Researcher: The target is the tRNA-binding domain of the phenylalanine--tRNA ligase beta subunit from Nitratidesulfovibrio vulgaris.

Target sequence: FDAIEPIVVGHVVSRERHPEADKLSVCKVDVGQGEPLDIVCGAPNVAAGQRVPVALVGTTMPGGMVIKKAKLRGQPSHGMICSERELGLGEDHDGIMVLPESFRIGARLV

Starting antibody Fv: VH: QITLKESGPTLVKPTQTLTLTCTVSGFLVSNYFINWIRQPPGKALEWLGVILYFNDKLYNAAFMSRLTITKDNSKNQVVLTMNNMDPVDTATYYCARGGGEDNTDIFGYWGQGTLVTVSS VL: DIQMTQSPSSLSASVGDRVTITCKASQDVSDDLAWYQQKPGKAPKLLIYDASNRFTGVPDRFSGSGYGTDFTFTISSLQPEDIATYFCQQSDRSPITFGQGTKLEIK

Computed backbone of the complex, before any changes:
């Protein structure tokens, strides 16, 4: 299948409930590029300390979706934390994919 | 170029379920946030809810118990379902795409709207 | 919910006049404030977003300013085609809410 690029390993540095939308989380995610990214995430299982797959702004996902920066209820989002289904790696789309802690922050996933 | 169009019934009886379909062209619904907004005759706009990139949704709490928004990426459509309609729900219903790259909570592109009348 | 209160509720002005409409939010909404024009029977058109940025294709005579709770929308020189109702919108908090509108007429 088409390669998933650029999807990188991120580390969820912090997760706060979105102040104005209970089902959203405001996350800071370290992708190995200096300052952590601000990412708004709707997945119920996102938590600080996780290793997660991150699609950076400008990434074309399988199926043609292009990741764009966004602002949702005043909170910026500069990427997307992905599920297995979004990566084409499985059927699970009920939450984000959690990677083993051995995955290196900033590494590309293939 | 970029278009949105609402389609569905224009007359609904009290207690019935309203189903409206927003069909879009010039962009993919998978890439944008689609909002539903209504305007009762002579009154202010009311935001109903939004469907985000995937199936993530935010609803206005005032409608949340009766409201469902879904999308079908293969048909490039977003569907509004609103249960238990009442005459006070008479309004023009719009679907709208979130704005440009820097702010997804503004509505740069609107459908023409469809008037839904709820009456016996 | 954040209430958006516009002033005035209606006004009449002559072609060429400077027109100013204000919008007051019941709570701080930062710069998450937009302005729309709506003509009868038509969908709204976005004019201003983030309090002061003109949307694509919007003429220079339309401008906005403000931060927090007090916002101003200005038409620097009123044109005949500007007859419409104008609304503000906040998007800082859910639910998104709109002002009641200001109806603008030409004398």
């Amino acid at each position: 299948f088409d390669a998933i690029e650029p999807i990188v390993v991120g580390h969820v540095v912090s997760r706060e409930r979105h102040p104005e939308a209970d089902k959203l989380s405001v996350c800071k995610v370290d992708v190995g590029q200096g300052e952590p990214l601000d990412i708004v995430c709707g997945a119920p299982n996102v938590a600080a300390g996780q290793r997660v797959p991150v699609a950076l702004v400008g990434t074309t996902m399988p199926g043609g979706m292009v990741i764009k920066k966004a602002k949702l209820r005043g909170q910026p989002s500069h990427g997307m934390i992905c599920s297995e289904r979004e990566l084409g790696l499985g059927e699970d789309h009920d939450g984000i994919m959690v990677l083993p802690e051995s995955f290196r922050i900033g590494a590309r996933l293939v | 170029q970029i278009t949105l169009k609402e389609s569905g019934p224009t007359l609904v009886k009290p207690t019935q379920t309203l189903t409206l379909t927003c069909t879009v062209s010039g962009f993919l619904v998978s890439n944008y946030f689609i909002n539903w907004i209504r305007q009762p005759p002579g009154k202010a706009l009311e935001w109903l809810g939004v469907i985000l990139y995937f199936n993530d949704k935010l609803y206005n709490a005032a409608f949340m118990s009766r409201l469902t928004i879904t999308k079908d990426n293969s048909k490039n459509q977003v569907v509004l379902t609103m249960n238990n309609m009442d005459p006070v729900d008479t309004a023009t219903y719009y679907c709208a795409r979130g704005g440009g790259e820097d702010n997804t909570d503004i509505f740069g592109y609107w459908g023409q709207g469809t008037l839904v009348t709820v009456s016996s | 919910d954040i209430q958006m209160t516009q002033s005035p509720s209606s006004l009449s002005a002559s072609v060429g006049d400077r027109v100013t409409i204000t919008c007051k939010a019941s709570q701080d909404v930062s710069d998450d404030l937009a302005w729309y024009q709506q003509k009868p029977g038509k969908a709204p058109k976005l004019l201003i977003y983030d309090a002061s940025n003109r949307f694509t294709g919007v003429p220079d005579r339309f401008s906005g300013s403000g931060y927090g709770t007090d916002f101003t929308f200005t038409i620097s020189s009123l044109q005949p085609e500007d007859i419409a109702t104008y609304f503000c919108q906040q998007s800082d908090r859910s639910p998104i809410t709109f002002g009641q509108g200001t109806k603008l007429e030409i004398k």

Modeller: All structures and outcomes here are computed, and none is measured.

Researcher: Numbering sequentially along each chain, with H: for heavy and L: for light, predict the consequence of Y to L at position H:53.

Modeller: Probably weaker engagement, so the start remains the working design. H:Y53, in CDR-H2, rests against target M65. Leucine may be too small to replace the ring, though the variant has no reliable pose to show this.

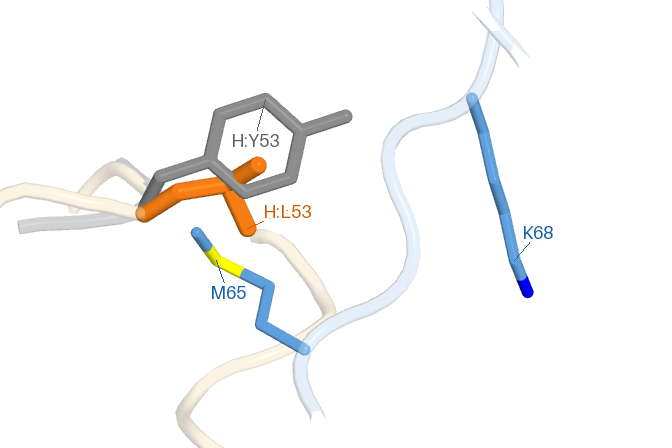
Y to L at position H:53, overlaid on the earlier pose, with the old side chain gray, the new one orange and target M65 and K68 blue. Dashes in these pictures mark polar contacts in a single prediction; the description keeps to bonds found in a majority of the models.

Researcher: After L to V at position H:58 and D to W at position H:105, does the antibody bind more or less avidly?

Modeller: Far less avidly, by prediction. H:L58 in CDR-H2 touches target A21 and L24. H:D105 in CDR-H3 lies against target L72 and R73, pairing with the arginine's charge and hydrogen bonding to its backbone. The variant cannot be placed reliably. Tryptophan cannot supply the salt bridge, but valine's shorter reach may also matter.

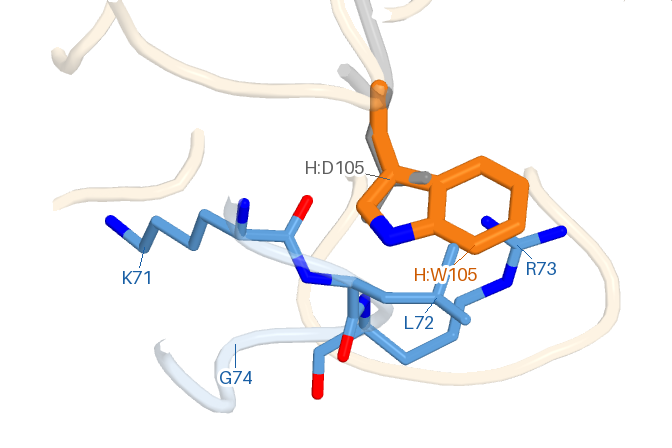
D to W at position H:105, overlaid on the earlier pose beside target L72 and R73.

Researcher: Does S to M at position H:30 favour binding or disfavour it?

Modeller: It favours predicted binding and joins the working design. Serine in this CDR-H1 position only grazes target M65, whereas methionine lies against G64 and M65, plausibly burying more nonpolar surface. H:Y32 also gains contact with target K68, and H:L58 with target L72.

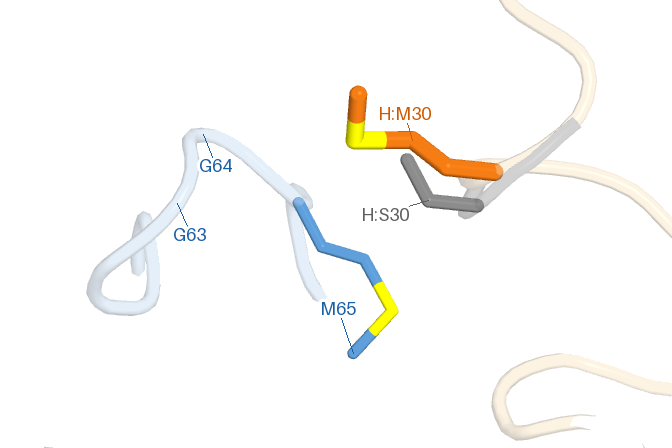
S to M at position H:30, near target G64 and M65.

Researcher: True or false: D to N at position H:105 with I to T at position L:96 would outperform the working design.

Modeller: False, it is predicted to underperform badly. Both original residues meet target R73, and no dependable pose remains. Asparagine keeps aspartate's shape without its charge, while threonine offers less hydrophobic surface in CDR-L3. Either loss could be responsible.

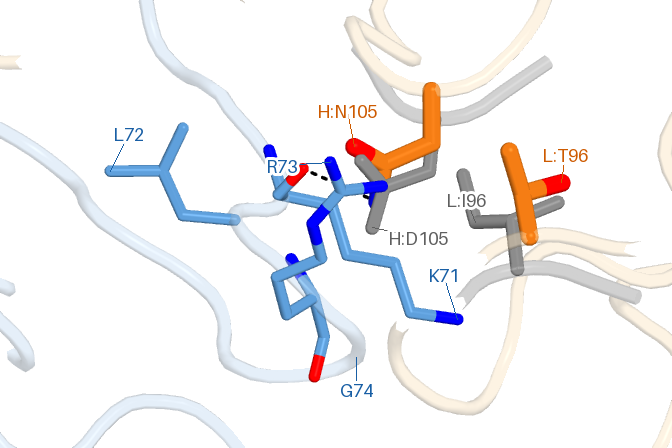
D to N at position H:105 and I to T at position L:96, near target L72 and R73.

Researcher: Is M to I at position H:30 expected to enhance or reduce affinity?

Modeller: It is expected to do neither, so methionine stays. Isoleucine loses target G64 but keeps M65, suggesting that hydrophobic contact with M65 is the useful part.

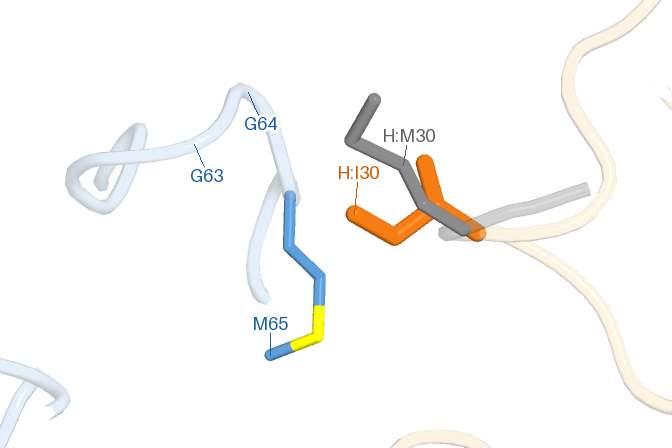
M to I at position H:30, near target G64 and M65.

Researcher: I'm worried that T to D at position H:104 with D to N at position L:31 might wreck binding. Should I be?

Modeller: No, predicted binding is about the same, and neither is kept. H:D104 retains the backbone-to-backbone hydrogen bond with target K71, but loses threonine's other bond to that backbone and its contact with target A70. Position L:31 only brushes K71 either way. H:L58 loses target L72, while H:L52 gains target L24 and L:S94 a backbone hydrogen bond with target E20, which may compensate.

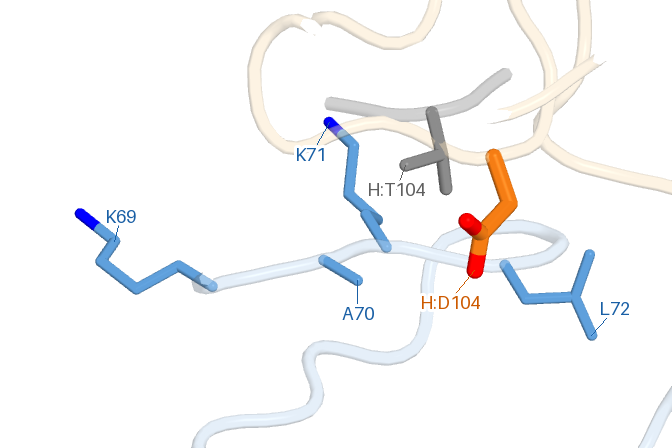
T to D at position H:104, near target A70 and K71.

Researcher: Predict the consequence of D to R at position H:105 with D to G at position L:50.

Modeller: Probably much weaker engagement, with no credible pose predicted. H:D105 forms a salt bridge with target R73, as L:D50 in CDR-L2 does with target K71. The substitutions remove these acids and could set a positive charge against R73.

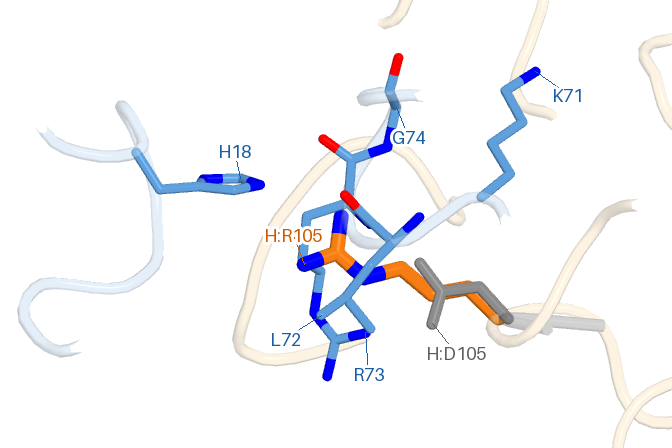
D to R at position H:105, overlaid on the earlier pose beside target K71 and R73.

Researcher: After D to W at position L:32, is binding more or less avid?

Modeller: Much less avid in the prediction. L:D32, in CDR-L1, also pairs with target K71, and the variant has no trustworthy pose. This lone substitution shows that the position matters, whether through lost charge, added bulk or both.

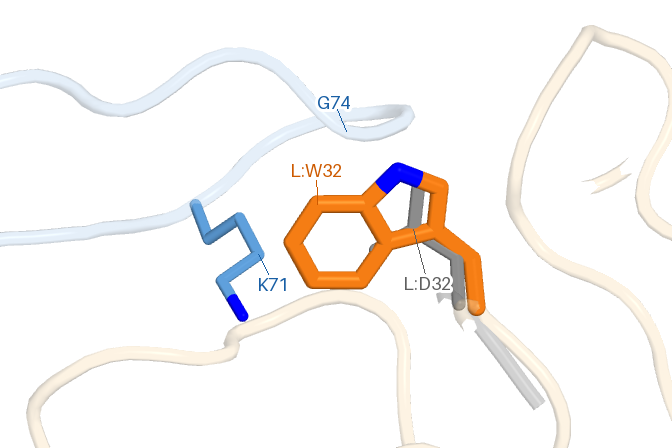
D to W at position L:32, near target K71 and G74.

Researcher: Do L to Y at position H:58 and R to F at position L:93 favour binding or disfavour it?

Modeller: Together they disfavour modelled binding. Tyrosine keeps target L24 and gains K23, but gives up A21 and L72. Phenylalanine still touches target E20, without arginine's salt bridge, and L:S94 loses its hydrogen bond to target R73. The cost cannot be assigned to either substitution.

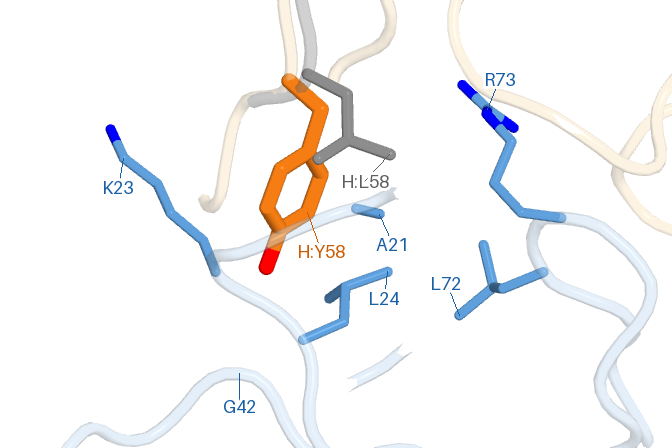
L to Y at position H:58, near target A21, K23, L24 and L72.

Researcher: True or false: N to I at position H:31 with R to Y at position L:93 would beat the working design.

Modeller: False, it is predicted to fall far behind, without a convincing pose. H:N31 hydrogen bonds to the backbone of target V66, which an isoleucine side chain cannot do, and tyrosine cannot replace the charge pairing with target E20. Both may contribute.

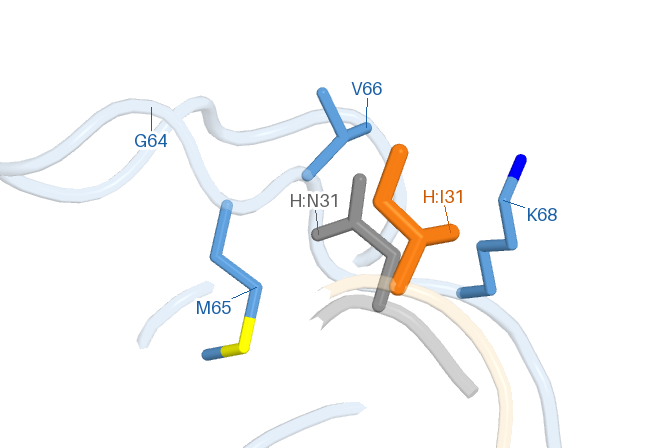
N to I at position H:31, near target M65 and V66.

Researcher: Should Y to D at position H:32 with I to L at position L:96 enhance or reduce affinity?

Modeller: Neither is expected, so the working design stands. Position H:32 trades packing against target K68 for a salt bridge, and leucine preserves the contact with target R73. L:S91 gains a backbone hydrogen bond with target G74, but H:D56 comes near the like charge of target E86. These effects may cancel.

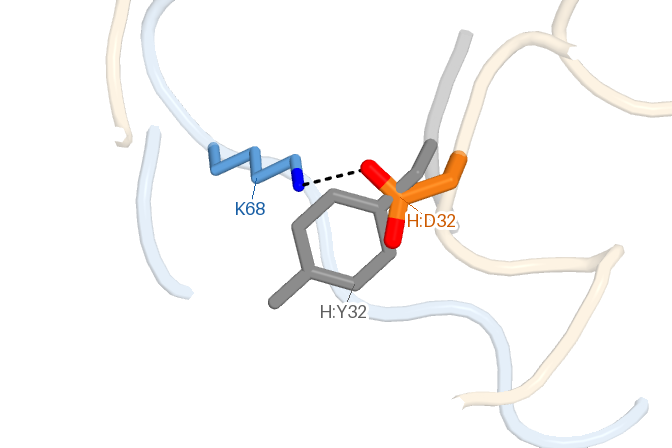
Y to D at position H:32, near target K68.

Researcher: Should I worry about D to F at position H:105 with D to I at position L:32?

Modeller: Yes, binding is predicted to worsen greatly, and the pose becomes uncertain. Hydrophobic residues replace the acids paired with target R73 and K71, probably leaving those charges poorly compensated.

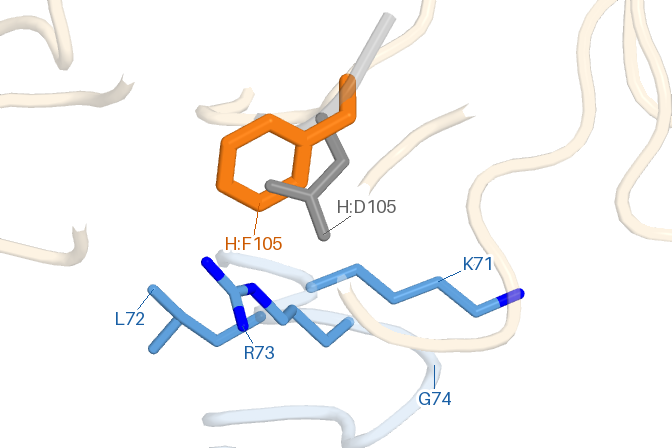
D to F at position H:105, near target K71 and R73.

Researcher: Predict the consequence of D to G at position H:105 with S to G at position L:94.

Modeller: Engagement is expected to be far weaker. The aspartate's salt bridge and the serine's hydrogen bond both hold target R73, and no reliable pose survives their removal. Since glycine adds no bulk, lost interactions or looser loops are likelier causes than crowding.

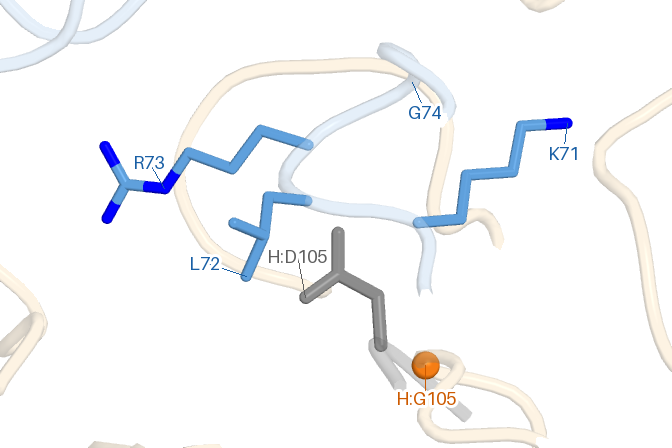
D to G at position H:105, near target L72 and R73.

Researcher: After D to T at position L:32, does the antibody bind more or less avidly?

Modeller: Less avidly, the prediction suggests. Threonine loses the salt bridge and only skims target K71 and G74. The pose shifts, and H:M30, H:N31 and H:Y32 lose their respective contacts with target M65, V66 and K68. Even a small replacement hurts, so the charge probably matters, with tryptophan's bulk an added penalty.

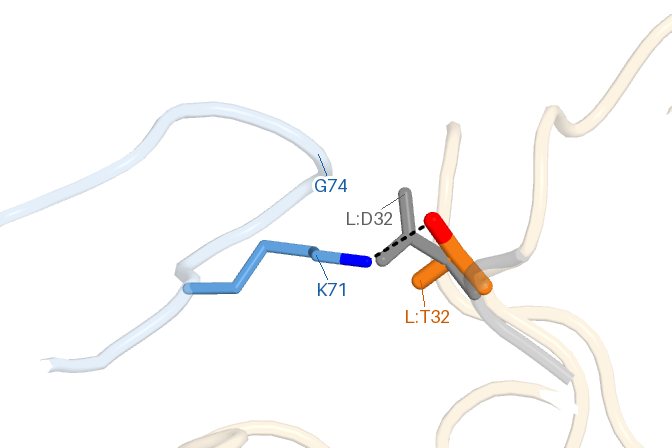
D to T at position L:32, with the old binder overlaid on the new pose beside target K71 and G74.

Researcher: Do N to D at position H:55 and S to D at position L:94 favour binding or disfavour it?

Modeller: They strongly favour predicted binding, and both enter the working design. Position H:55, previously without a steady partner, forms a salt bridge with target R85. Position L:94 goes from hydrogen bonding with target R73 to a salt bridge, fits against R73 and A21, and bonds backbone to backbone with E20.

Elsewhere, H:F33 gains target A70, and H:Y53 gains target I67 and the K68 backbone, while H:N103 and H:T104 lose contacts around target A70 and K71. Better charge matching is a plausible explanation, but the credit belongs to the pair.

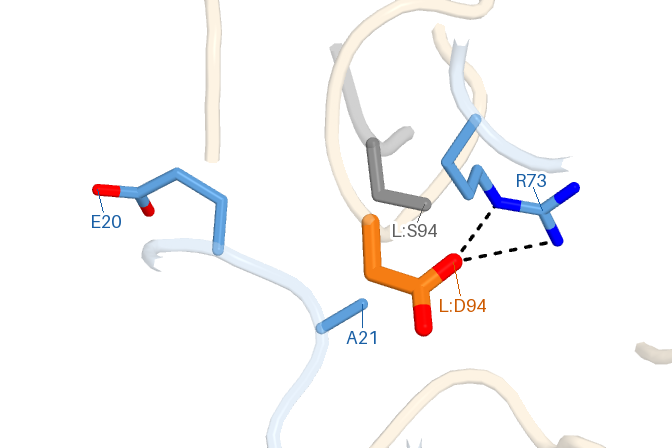
S to D at position L:94, near target E20, A21 and R73.

Researcher: Is D to K at position L:92 expected to enhance or reduce affinity?

Modeller: It is expected to reduce it, so aspartate stays. Either residue makes only glancing contact around target R73 and G74. Farther away, H:Y53 loses target I67 and H:F54 loses target M61. Local contacts do not explain the result, although added positive charge may suit this basic region poorly.

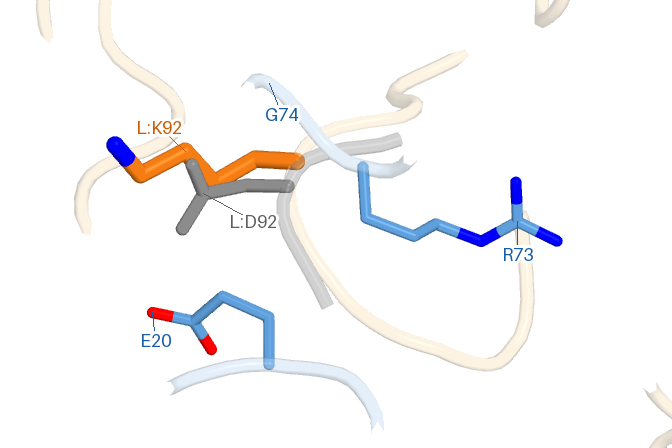
D to K at position L:92, near target E20, R73 and G74.

Researcher: I'm worried about F to H at position H:54 with R to G at position L:93. Should I be?

Modeller: No, predicted binding improves, and both are carried forward. Histidine keeps target E86 but loses M61, M65 and M80. Glycine gives up the salt bridge with target E20, while L:Q27 gains a hydrogen bond to that residue. With so much lost, the contacts do not readily explain the gain.

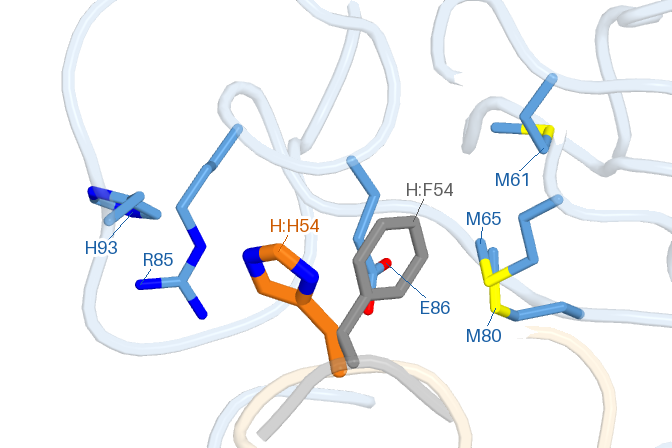
F to H at position H:54, near target M61, M65, M80 and E86.

Researcher: True or false: H to S at position H:54 with D to W at position H:105 would outperform the working design.

Modeller: False, it is predicted to do far worse, with no dependable pose. Serine may not reach target E86 as histidine does, and tryptophan removes the charge pairing with target R73. The acid at L:94 is not enough to rescue this combination.

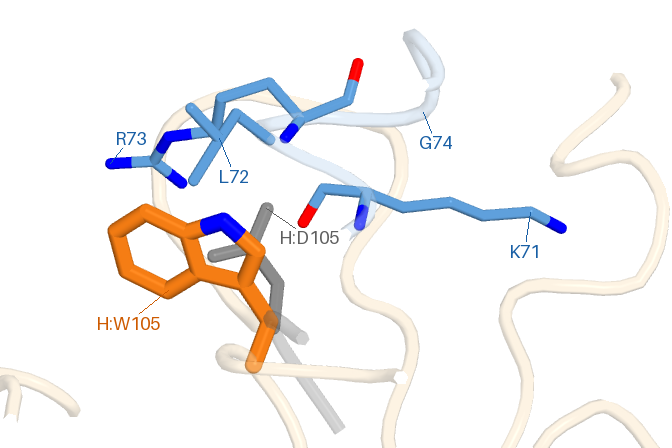
D to W at position H:105, near target L72 and R73.

Researcher: Which design is best overall?

Modeller: The one carrying H:M30, H:H54, H:D55, L:G93 and L:D94. Its predicted binding is far better than the start's, and its interface is modelled with confidence.

Final sequence: VH: QITLKESGPTLVKPTQTLTLTCTVSGFLVMNYFINWIRQPPGKALEWLGVILYHDDKLYNAAFMSRLTITKDNSKNQVVLTMNNMDPVDTATYYCARGGGEDNTDIFGYWGQGTLVTVSS VL: DIQMTQSPSSLSASVGDRVTITCKASQDVSDDLAWYQQKPGKAPKLLIYDASNRFTGVPDRFSGSGYGTDFTFTISSLQPEDIATYFCQQSDGDPITFGQGTKLEIK

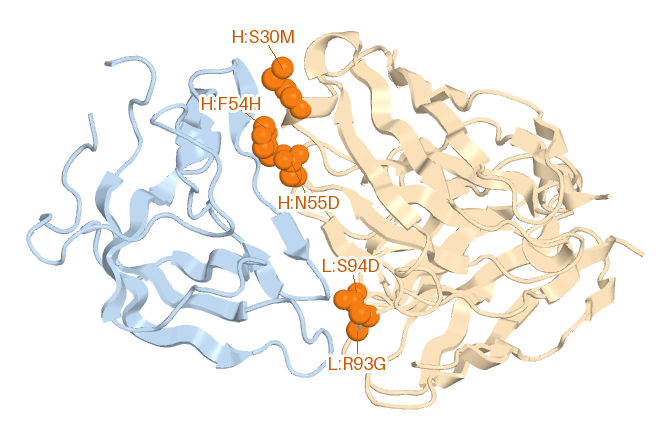
The whole final complex, with the target pale blue, the binder pale orange and side chains that differ from the start as orange spheres.

Researcher: What does this target want from a binder?

Modeller: The predictions chiefly favour acids facing its basic residues: L:D32 and L:D50 at target K71, H:D105 and L:D94 at target R73, and H:D55 at target R85. The evidence is cleanest for L:D32, which is substituted alone. Every variant lacking H:D105 fares far worse, though each carries another substitution.

They also favour nonpolar contact around target M65, with methionine or isoleucine at H:30 and tyrosine over leucine at H:53. Histidine at H:54 and glycine at L:93 are favoured together, whereas the pairs placing an aromatic residue at L:93 lose ground. They argue against lysine at L:92 and, most consistently, against replacing the aspartates at L:32 and H:105.